# A β-strand minibinder for the ATP synthase epsilon subunit

A lone lysine stands at the edge of a largely nonpolar site on the F1 epsilon subunit of Sporomusa ATP synthase. Beside it run strands rich in leucine, valine and isoleucine, bordered by loops that carry prolines. A 79-residue minibinder was modelled against this surface, and each new design was compared with the running best. Every structure and effect on binding here was computed, and none was measured.

Target sequence: MSKTLRLEVMNPDHRVYEGQVSMVIVRATTGEMGILPGHAPLVALLDARPVRIRHEEGELQIPVNGGILLVKPDLVTILSAH

Starting binder: DPNIIRRKYKFDWEDKDQGAIMKADMDMEYDKKTNRWLFVINETVDKNGKITKKRHTVEVVVSKKTGEGKSKPKVEDLN

Predicted structure:
Amino acid sequence: MSKTLRLEVMNPDHRVYEGQVSMVIVRATTGEMGILPGHAPLVALLDARPVRIRHEEGELQIPVNGGILLVKPDLVTILSAH
Amino acid sequence: DPNIIRRKYKFDWEDKDQGAIMKADMDMEYDKKTNRWLFVINETVDKNGKITKKRHTVEVVVSKKTGEGKSKPKVEDLN
């Protein structure tokens, strides 16, 4: 049974995405990284690259023009510039 | 100034098994005239009494003509 984490992607005006996912792949300024459920807490700065999301039904991409990645073991929050 | 939007966000987490606490206080400023965001994040991690503090600053400008974003990130150790 695969574990999931909650992903929230927000910009200053509204929520862009919310859901349970199995993996979040981002391009941080330090390189590409994949976030799995249970990942240790971290703060990272994002490049202007799409956020890739994997869940059991497939993969989705969310446009992000830079921003902030905040990670908890069960929650990933992305604060996106518009 | 009516063209400036400011937001504050708080983010915290605790791992009782590893004795670790993470807190982040974030300020966001958006300038409608220039389509520019400034995020300032003050991160504190306390792991078994060892405290690490960092300030993350990222400025993002998004072109209103093309929609292309450019970012200028900076990380400072505050210890």
């Amino acid at each position: 049974m695969s574990k999931t984490l909650r992903l929230e992607v927000m910009n200053p005006d509204h929520r862009v995405y919310e859901g349970q996912v199995s993996m979040v792949i981002v391009r941080a300024t330090t390189g590409e990284m994949g976030i799995l459920p249970g990942h240790a807490p971290l703060v990272a700065l994002l490049d202007a690259r799409p956020v890739r999301i994997r869940h059991e039904e497939g993969e989705l991409q969310i446009p992000v023009n830079g921003g902030i990645l905040l990670v908890k073991p069960d929650l990933v929050t992305i604060l996106s510039a518009h | 100034d009516p063209n400036i939007i400011r937001r504050k966000y708080k983010f915290d987490w605790e791992d009782k098994d590893q004795g670790a606490i993470m807190k982040a206080d974030m300020d966001m400023e958006y300038d409608k005239k220039t389509n520019r965001w400034l995020f300032v994040i003050n991160e504190t991690v306390d792991k078994n009494g060892k405290i690490t503090k960092k300030r993350h600053t990222v400025e993002v400008v998004v072109s209103k003509k093309t929609g292309e974003g450019k970012s200028k990130p900076k990380v400072e150790d505050l210890n």

The binder met the target with five strands. Phe11, Asp12 and Trp13 of its first strand gathered around that lysine, target Lys72. Its middle strands covered target Val43, Leu45, Ile68 and Leu79 and reached target Pro12 and Ala81, while its fifth touched target Thr29.

## The target's strands and their rim

The first design swapped binder glutamate 43 to arginine, glycine 69 to leucine and valine 75 to lysine, and computed binding went down. Glu43, on the third strand, had only grazed target Val43. On the fifth, Gly69 had brushed target Ala48 and Asn65, and Val75 had no lasting contact. The variant could not be placed reliably, and no single swap could be blamed.

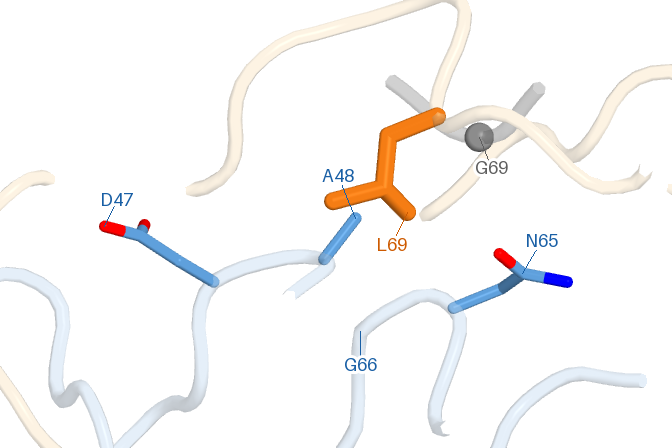
Glycine 69 to leucine, laid onto the earlier pose, with the old residue gray, the new one orange and target Asp47, Ala48, Asn65 and Gly66 blue. Throughout, dashed lines are the polar contacts of just the one model drawn; the text goes by what most predictions agree on, which may be fewer bonds.

Swapping valine 58 to isoleucine, on the binder's fourth strand, was predicted to impair binding. The valine had rested against target Leu45. Isoleucine adds just one carbon and keeps the branch next to the backbone, so its shape may have fitted poorly, but there was no dependable pose to check this against.

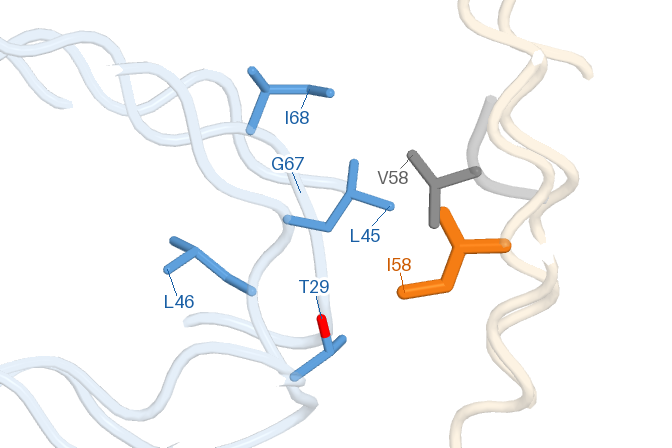
Valine 58 to isoleucine, with target Thr29, Leu45, Gly67 and Ile68.

On the binder's second strand, methionine 22 to isoleucine was expected to reduce affinity. The methionine had lain across target Pro41, Leu42 and Val43. The variant's position was uncertain, though a shorter, stiffer side chain would plausibly struggle to follow that stretch.

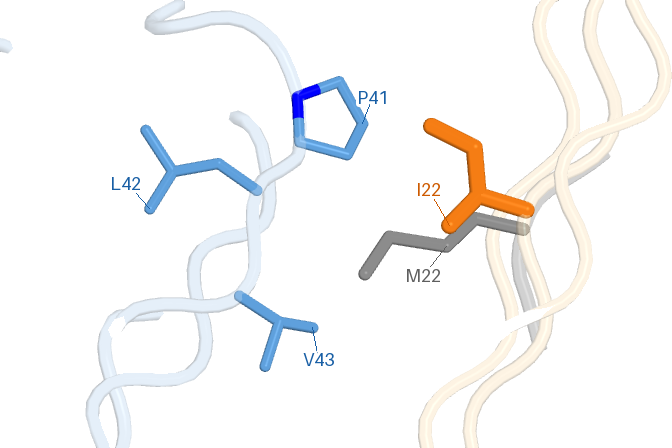
Methionine 22 to isoleucine, beside target Pro41, Leu42 and Val43.

Changing binder valine 62 to leucine was predicted to destabilize the complex. This fourth-strand valine had leaned on target Asn65. Leucine is longer and less inclined to form a strand, and either property might have mattered, but no clear binding arrangement emerged.

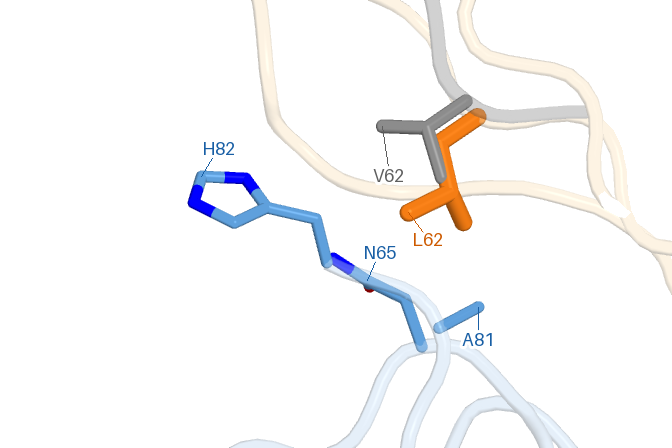
Valine 62 to leucine, overlaid on the earlier pose near target Asn65, Ala81 and His82.

With binder methionine 28 to arginine, computed binding fell. From the second strand, the methionine had touched the ring of target Pro12. A charged group probably suited that nonpolar contact less well, although the arginine could not be located with confidence.

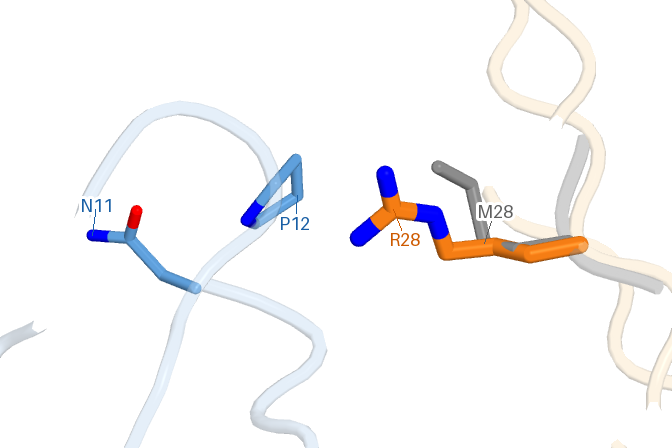
Methionine 28 to arginine, next to target Asn11 and Pro12.

Histidine 56 to isoleucine, on the binder's fourth strand, was predicted to impair binding. The histidine had covered target Val43 and Leu45, partners that would ordinarily suit isoleucine. The old contacts therefore did not explain the loss, and the new pose was unreliable. The starting design remained the running best.

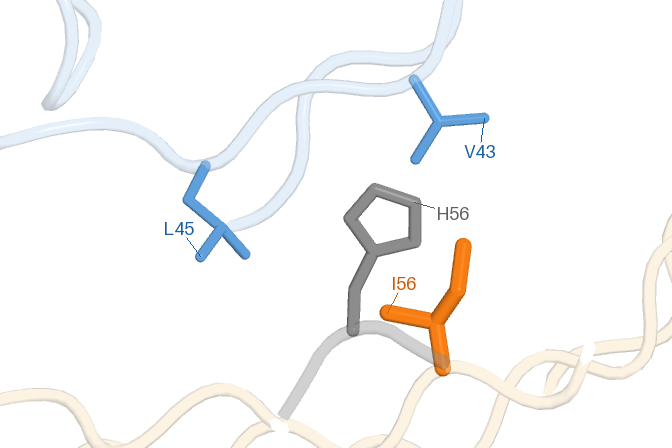
Histidine 56 to isoleucine, facing target Val43 and Leu45.

## The Pro12 loop and the C-terminal strand

The next design swapped binder tryptophan 37 to tyrosine, and computed binding rose sharply. On the third strand, the tryptophan had contacted target Ala81 and His82, whereas the tyrosine lay between target Ala81 and Pro12. Elsewhere, binder Tyr9 gained a contact with target Met10, binder Met28 with target Leu79, and binder Tyr30 with target Pro12. The smaller ring seems to have let the neighbouring strands settle closer. This design became the running best.

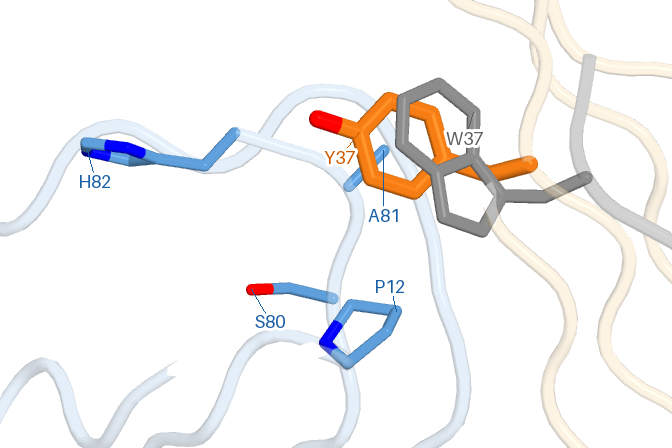
Tryptophan 37 to tyrosine, among target Pro12, Ser80, Ala81 and His82.

Together, binder phenylalanine 11 to tyrosine, phenylalanine 39 to leucine and valine 60 to serine were expected to reduce affinity greatly. Phe11 had lain along target Leu70, Val71 and Lys72, Phe39 over target Ile68 and Leu79 through Ala81, and Val60 against target Asn65, Gly66 and Ala81. No trustworthy pose remained. Adding hydroxyls and removing a ring may have weakened nonpolar packing, but the swaps' effects could not be separated.

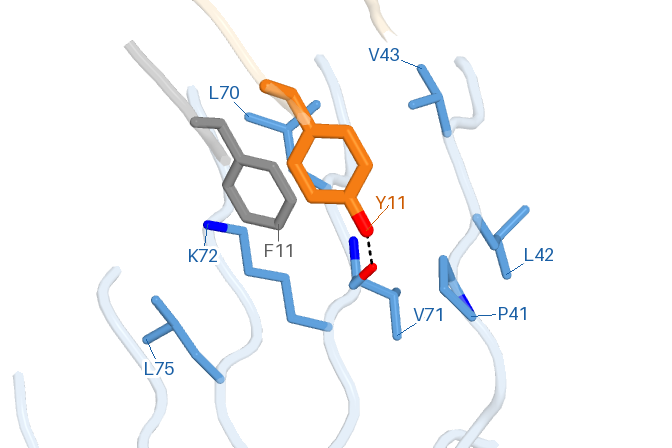
Phenylalanine 11 to tyrosine, with target Pro41, Leu70, Val71, Lys72 and Leu75.

Arginine 7 to glutamate, on the binder's first strand, was predicted to destabilize the complex severely. The arginine had pressed against target Pro12 and donated a hydrogen bond to its backbone. Glutamate kept the packing but lost the bond, while binder Met28 came away from target Leu79 and binder Val60 from target Asn65. Either the missing bond or a negative charge near target Asp13 could have been responsible.

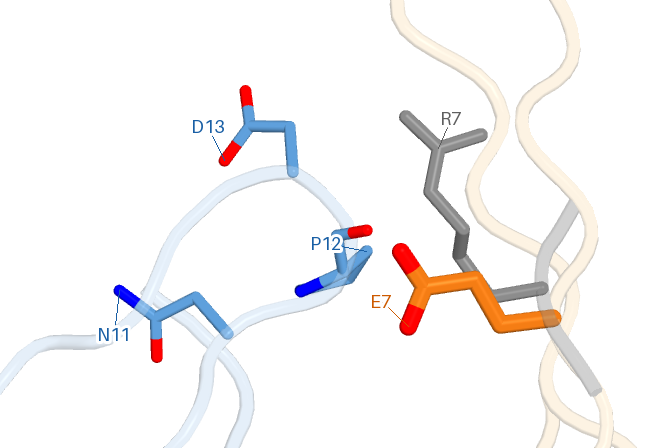
Arginine 7 to glutamate, beside target Asn11, Pro12 and Asp13.

At the same position, arginine 7 to valine left computed binding about level. Valine also touched target Pro12 without the backbone bond, and binder Tyr9 gained a hydrogen bond to target Thr77. The arginine's bond thus looked dispensable, which made charge the likelier problem with glutamate. The running best kept Arg7.

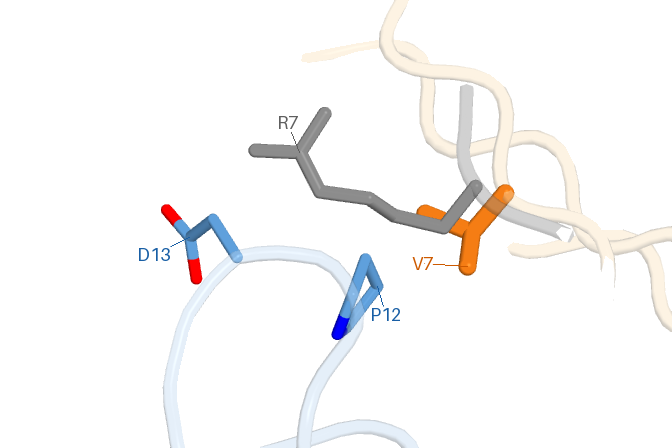
Arginine 7 to valine, beside target Pro12 and Asp13.

Swapping binder tyrosine 30 to serine sent computed binding steeply down. This second-strand ring had rested on target Pro12, and aromatic faces generally pair well with proline. Serine was probably too small to supply that surface, though the modelled complex was too uncertain to show it.

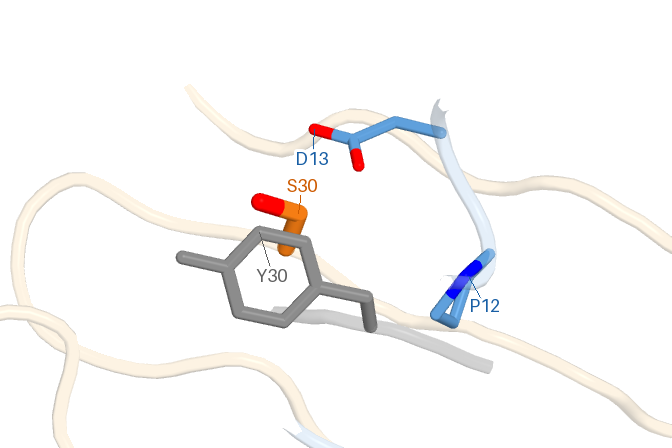
Tyrosine 30 to serine, superposed on the earlier pose by target Pro12 and Asp13.

Phenylalanine 39 to tyrosine, on the binder's third strand, made little difference to predicted affinity. The ring still covered target Ile68, Leu79 and Ser80, exchanged target Ala81 for Pro12, and added a hydrogen bond to the Ser80 backbone. That bond may only have repaid the cost of taking a hydroxyl out of water. The swap was not carried forward.

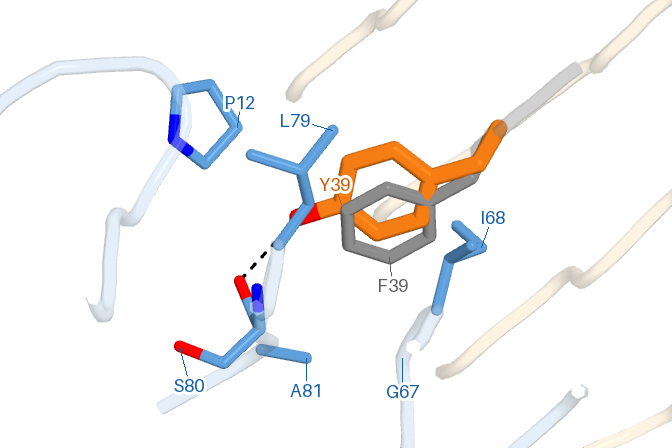
Phenylalanine 39 to tyrosine, among target Pro12, Ile68, Leu79, Ser80 and Ala81.

Changing binder tyrosine 37 to aspartate was predicted to impair binding heavily. The ring's contacts with target Pro12 and Ala81 vanished, and the binder adopted a different pose in which the aspartate formed a salt bridge with target Lys72. A small, charged residue apparently could not hold the original arrangement, and the new ion pair did not compensate.

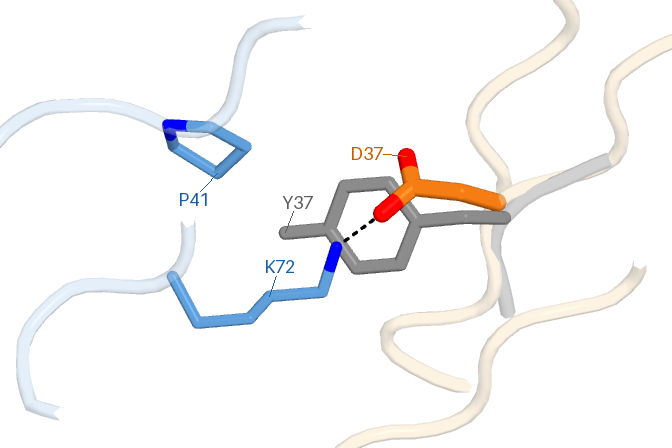
Tyrosine 37 to aspartate, with the old binder laid onto the new pose near target Pro41 and Lys72.

Another design combined binder arginine 7 to tryptophan, glutamate 43 to tryptophan and histidine 56 to valine, and it was expected to reduce affinity by a wide margin. Arg7 had engaged target Pro12, Glu43 target Val43, and His56 target Val43 and Leu45. The variant found no convincing placement. Two bulky rings may have been hard to accommodate, and replacing His56 had already been unfavourable once, but the cause remained unresolved.

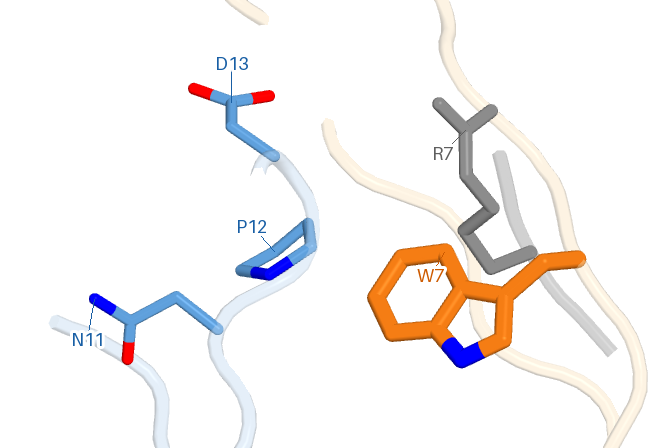
Arginine 7 to tryptophan, next to target Asn11, Pro12 and Asp13.

## The Asn65 to Ile68 strand and the Asp47 loop

Isoleucine 41 to alanine, on the binder's third strand, was predicted to improve binding greatly. Both residues touched target Ile68, so the local contact did not account for the gain. Farther away, binder Tyr9 formed hydrogen bonds to target Glu8 and Thr77, and binder Phe39 reached target Pro12. Trimming a bulky side chain may have allowed the sheet to seat better. Ala41 joined Tyr37 in the running best.

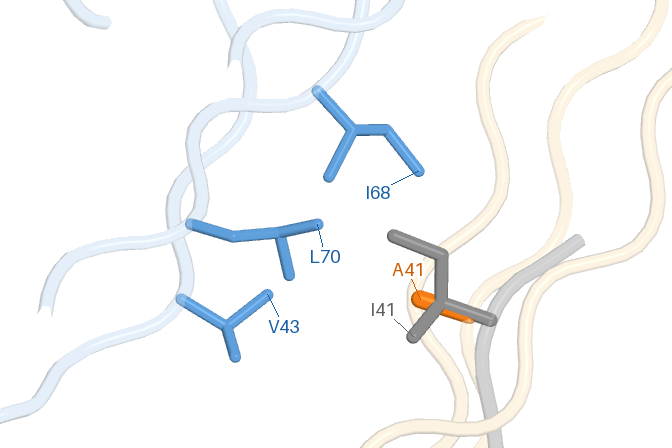
Isoleucine 41 to alanine, opposite target Val43, Ile68 and Leu70.

Binder valine 58 to leucine, glycine 69 to proline and serine 71 to leucine came as a set, which was predicted to stabilize the complex. Where Val58 had touched target Leu45 and Gly67, Leu58 lay over target Gly66 and Gly67, whose lack of side chains leaves the backbone accessible. On the binder's fifth strand, Pro69 replaced the glycine's backbone hydrogen bond to target Asn65 with packing against target Ala48 and Asn65. Binder Leu71 reached target Asp47, where the serine had made no stable contact.

In exchange, binder Met28 and Phe39 parted from target Pro12, and binder Ala41 from target Ile68. Broader coverage of the rim perhaps outweighed those losses, although no one swap could be credited. All three entered the running best.

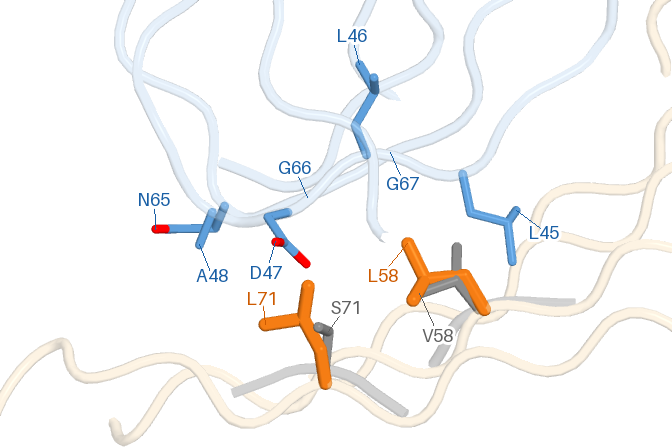
Valine 58 to leucine and serine 71 to leucine, with target Leu45, Asp47, Ala48, Asn65, Gly66 and Gly67.

With binder alanine 20 to leucine, glutamate 43 to glutamine and leucine 71 to serine, computed binding was essentially unchanged. Position 20, on the second strand, made no consistent contact either way, and Gln43 touched target Val43 as the glutamate had. Ser71 gave up target Asp47. Binder Met22 gained target Leu42 and binder Met28 regained target Pro12, while binder Tyr9 lost its packing with target Leu70 and Thr77 and its hydrogen bond to the latter. Leu71 therefore seemed inessential, unless the other swaps masked its loss. The running best stood.

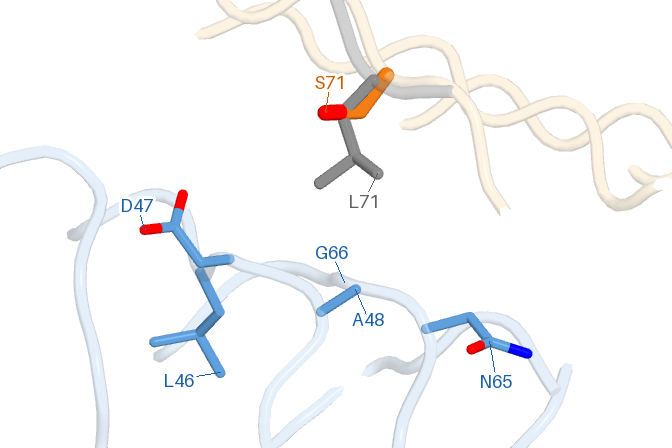
Leucine 71 to serine, near target Leu46, Asp47, Ala48 and Asn65.

## The interface as a whole

The best design overall carried tryptophan 37 to tyrosine, isoleucine 41 to alanine, valine 58 to leucine, glycine 69 to proline and serine 71 to leucine. It was predicted to bind far better than the start, and its interface was modelled with confidence.

Final binder: DPNIIRRKYKFDWEDKDQGAIMKADMDMEYDKKTNRYLFVANETVDKNGKITKKRHTLEVVVSKKTGEPKLKPKVEDLN

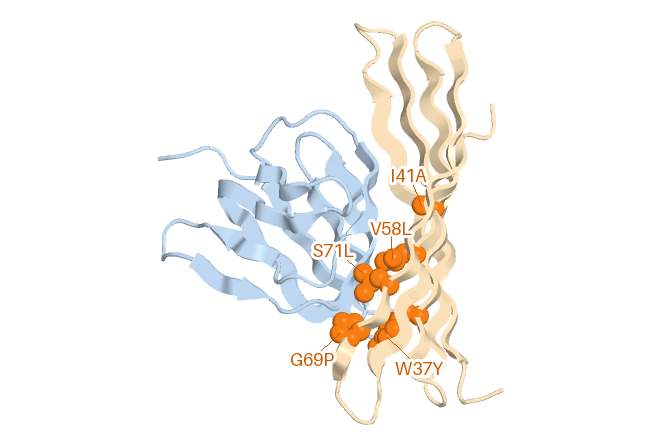
The final complex, with the target pale blue, the binder pale orange and the side chains that differ from the start as orange spheres.

The predictions favoured a binder that set aromatic rings around target Pro12. Tyrosine suited binder positions 30 and 37, and at 37 it far outperformed both the larger tryptophan and the charged aspartate. Nearby, position 7 accepted arginine or valine, and position 39 took phenylalanine or tyrosine over target Ile68 and Leu79. Position 41 favoured the small alanine over isoleucine. Toward target Asn65, the preferred combination was binder Leu58, Pro69 and Leu71, with the case for Leu71 the weakest. On the first strand, Tyr9, Phe11 and Trp13 covered the surface from target Met10 to Lys72, although none was varied alone.

The predictions also favoured keeping binder Met22, Met28, His56 and Val62. They argued against an acid at 7 or 37, arginine at 28, serine at 30, leucine at 62, and isoleucine at 22, 56 or 58. Even on this nonpolar surface, computed binding appeared to depend more on the size and shape of each side chain than on added hydrophobicity.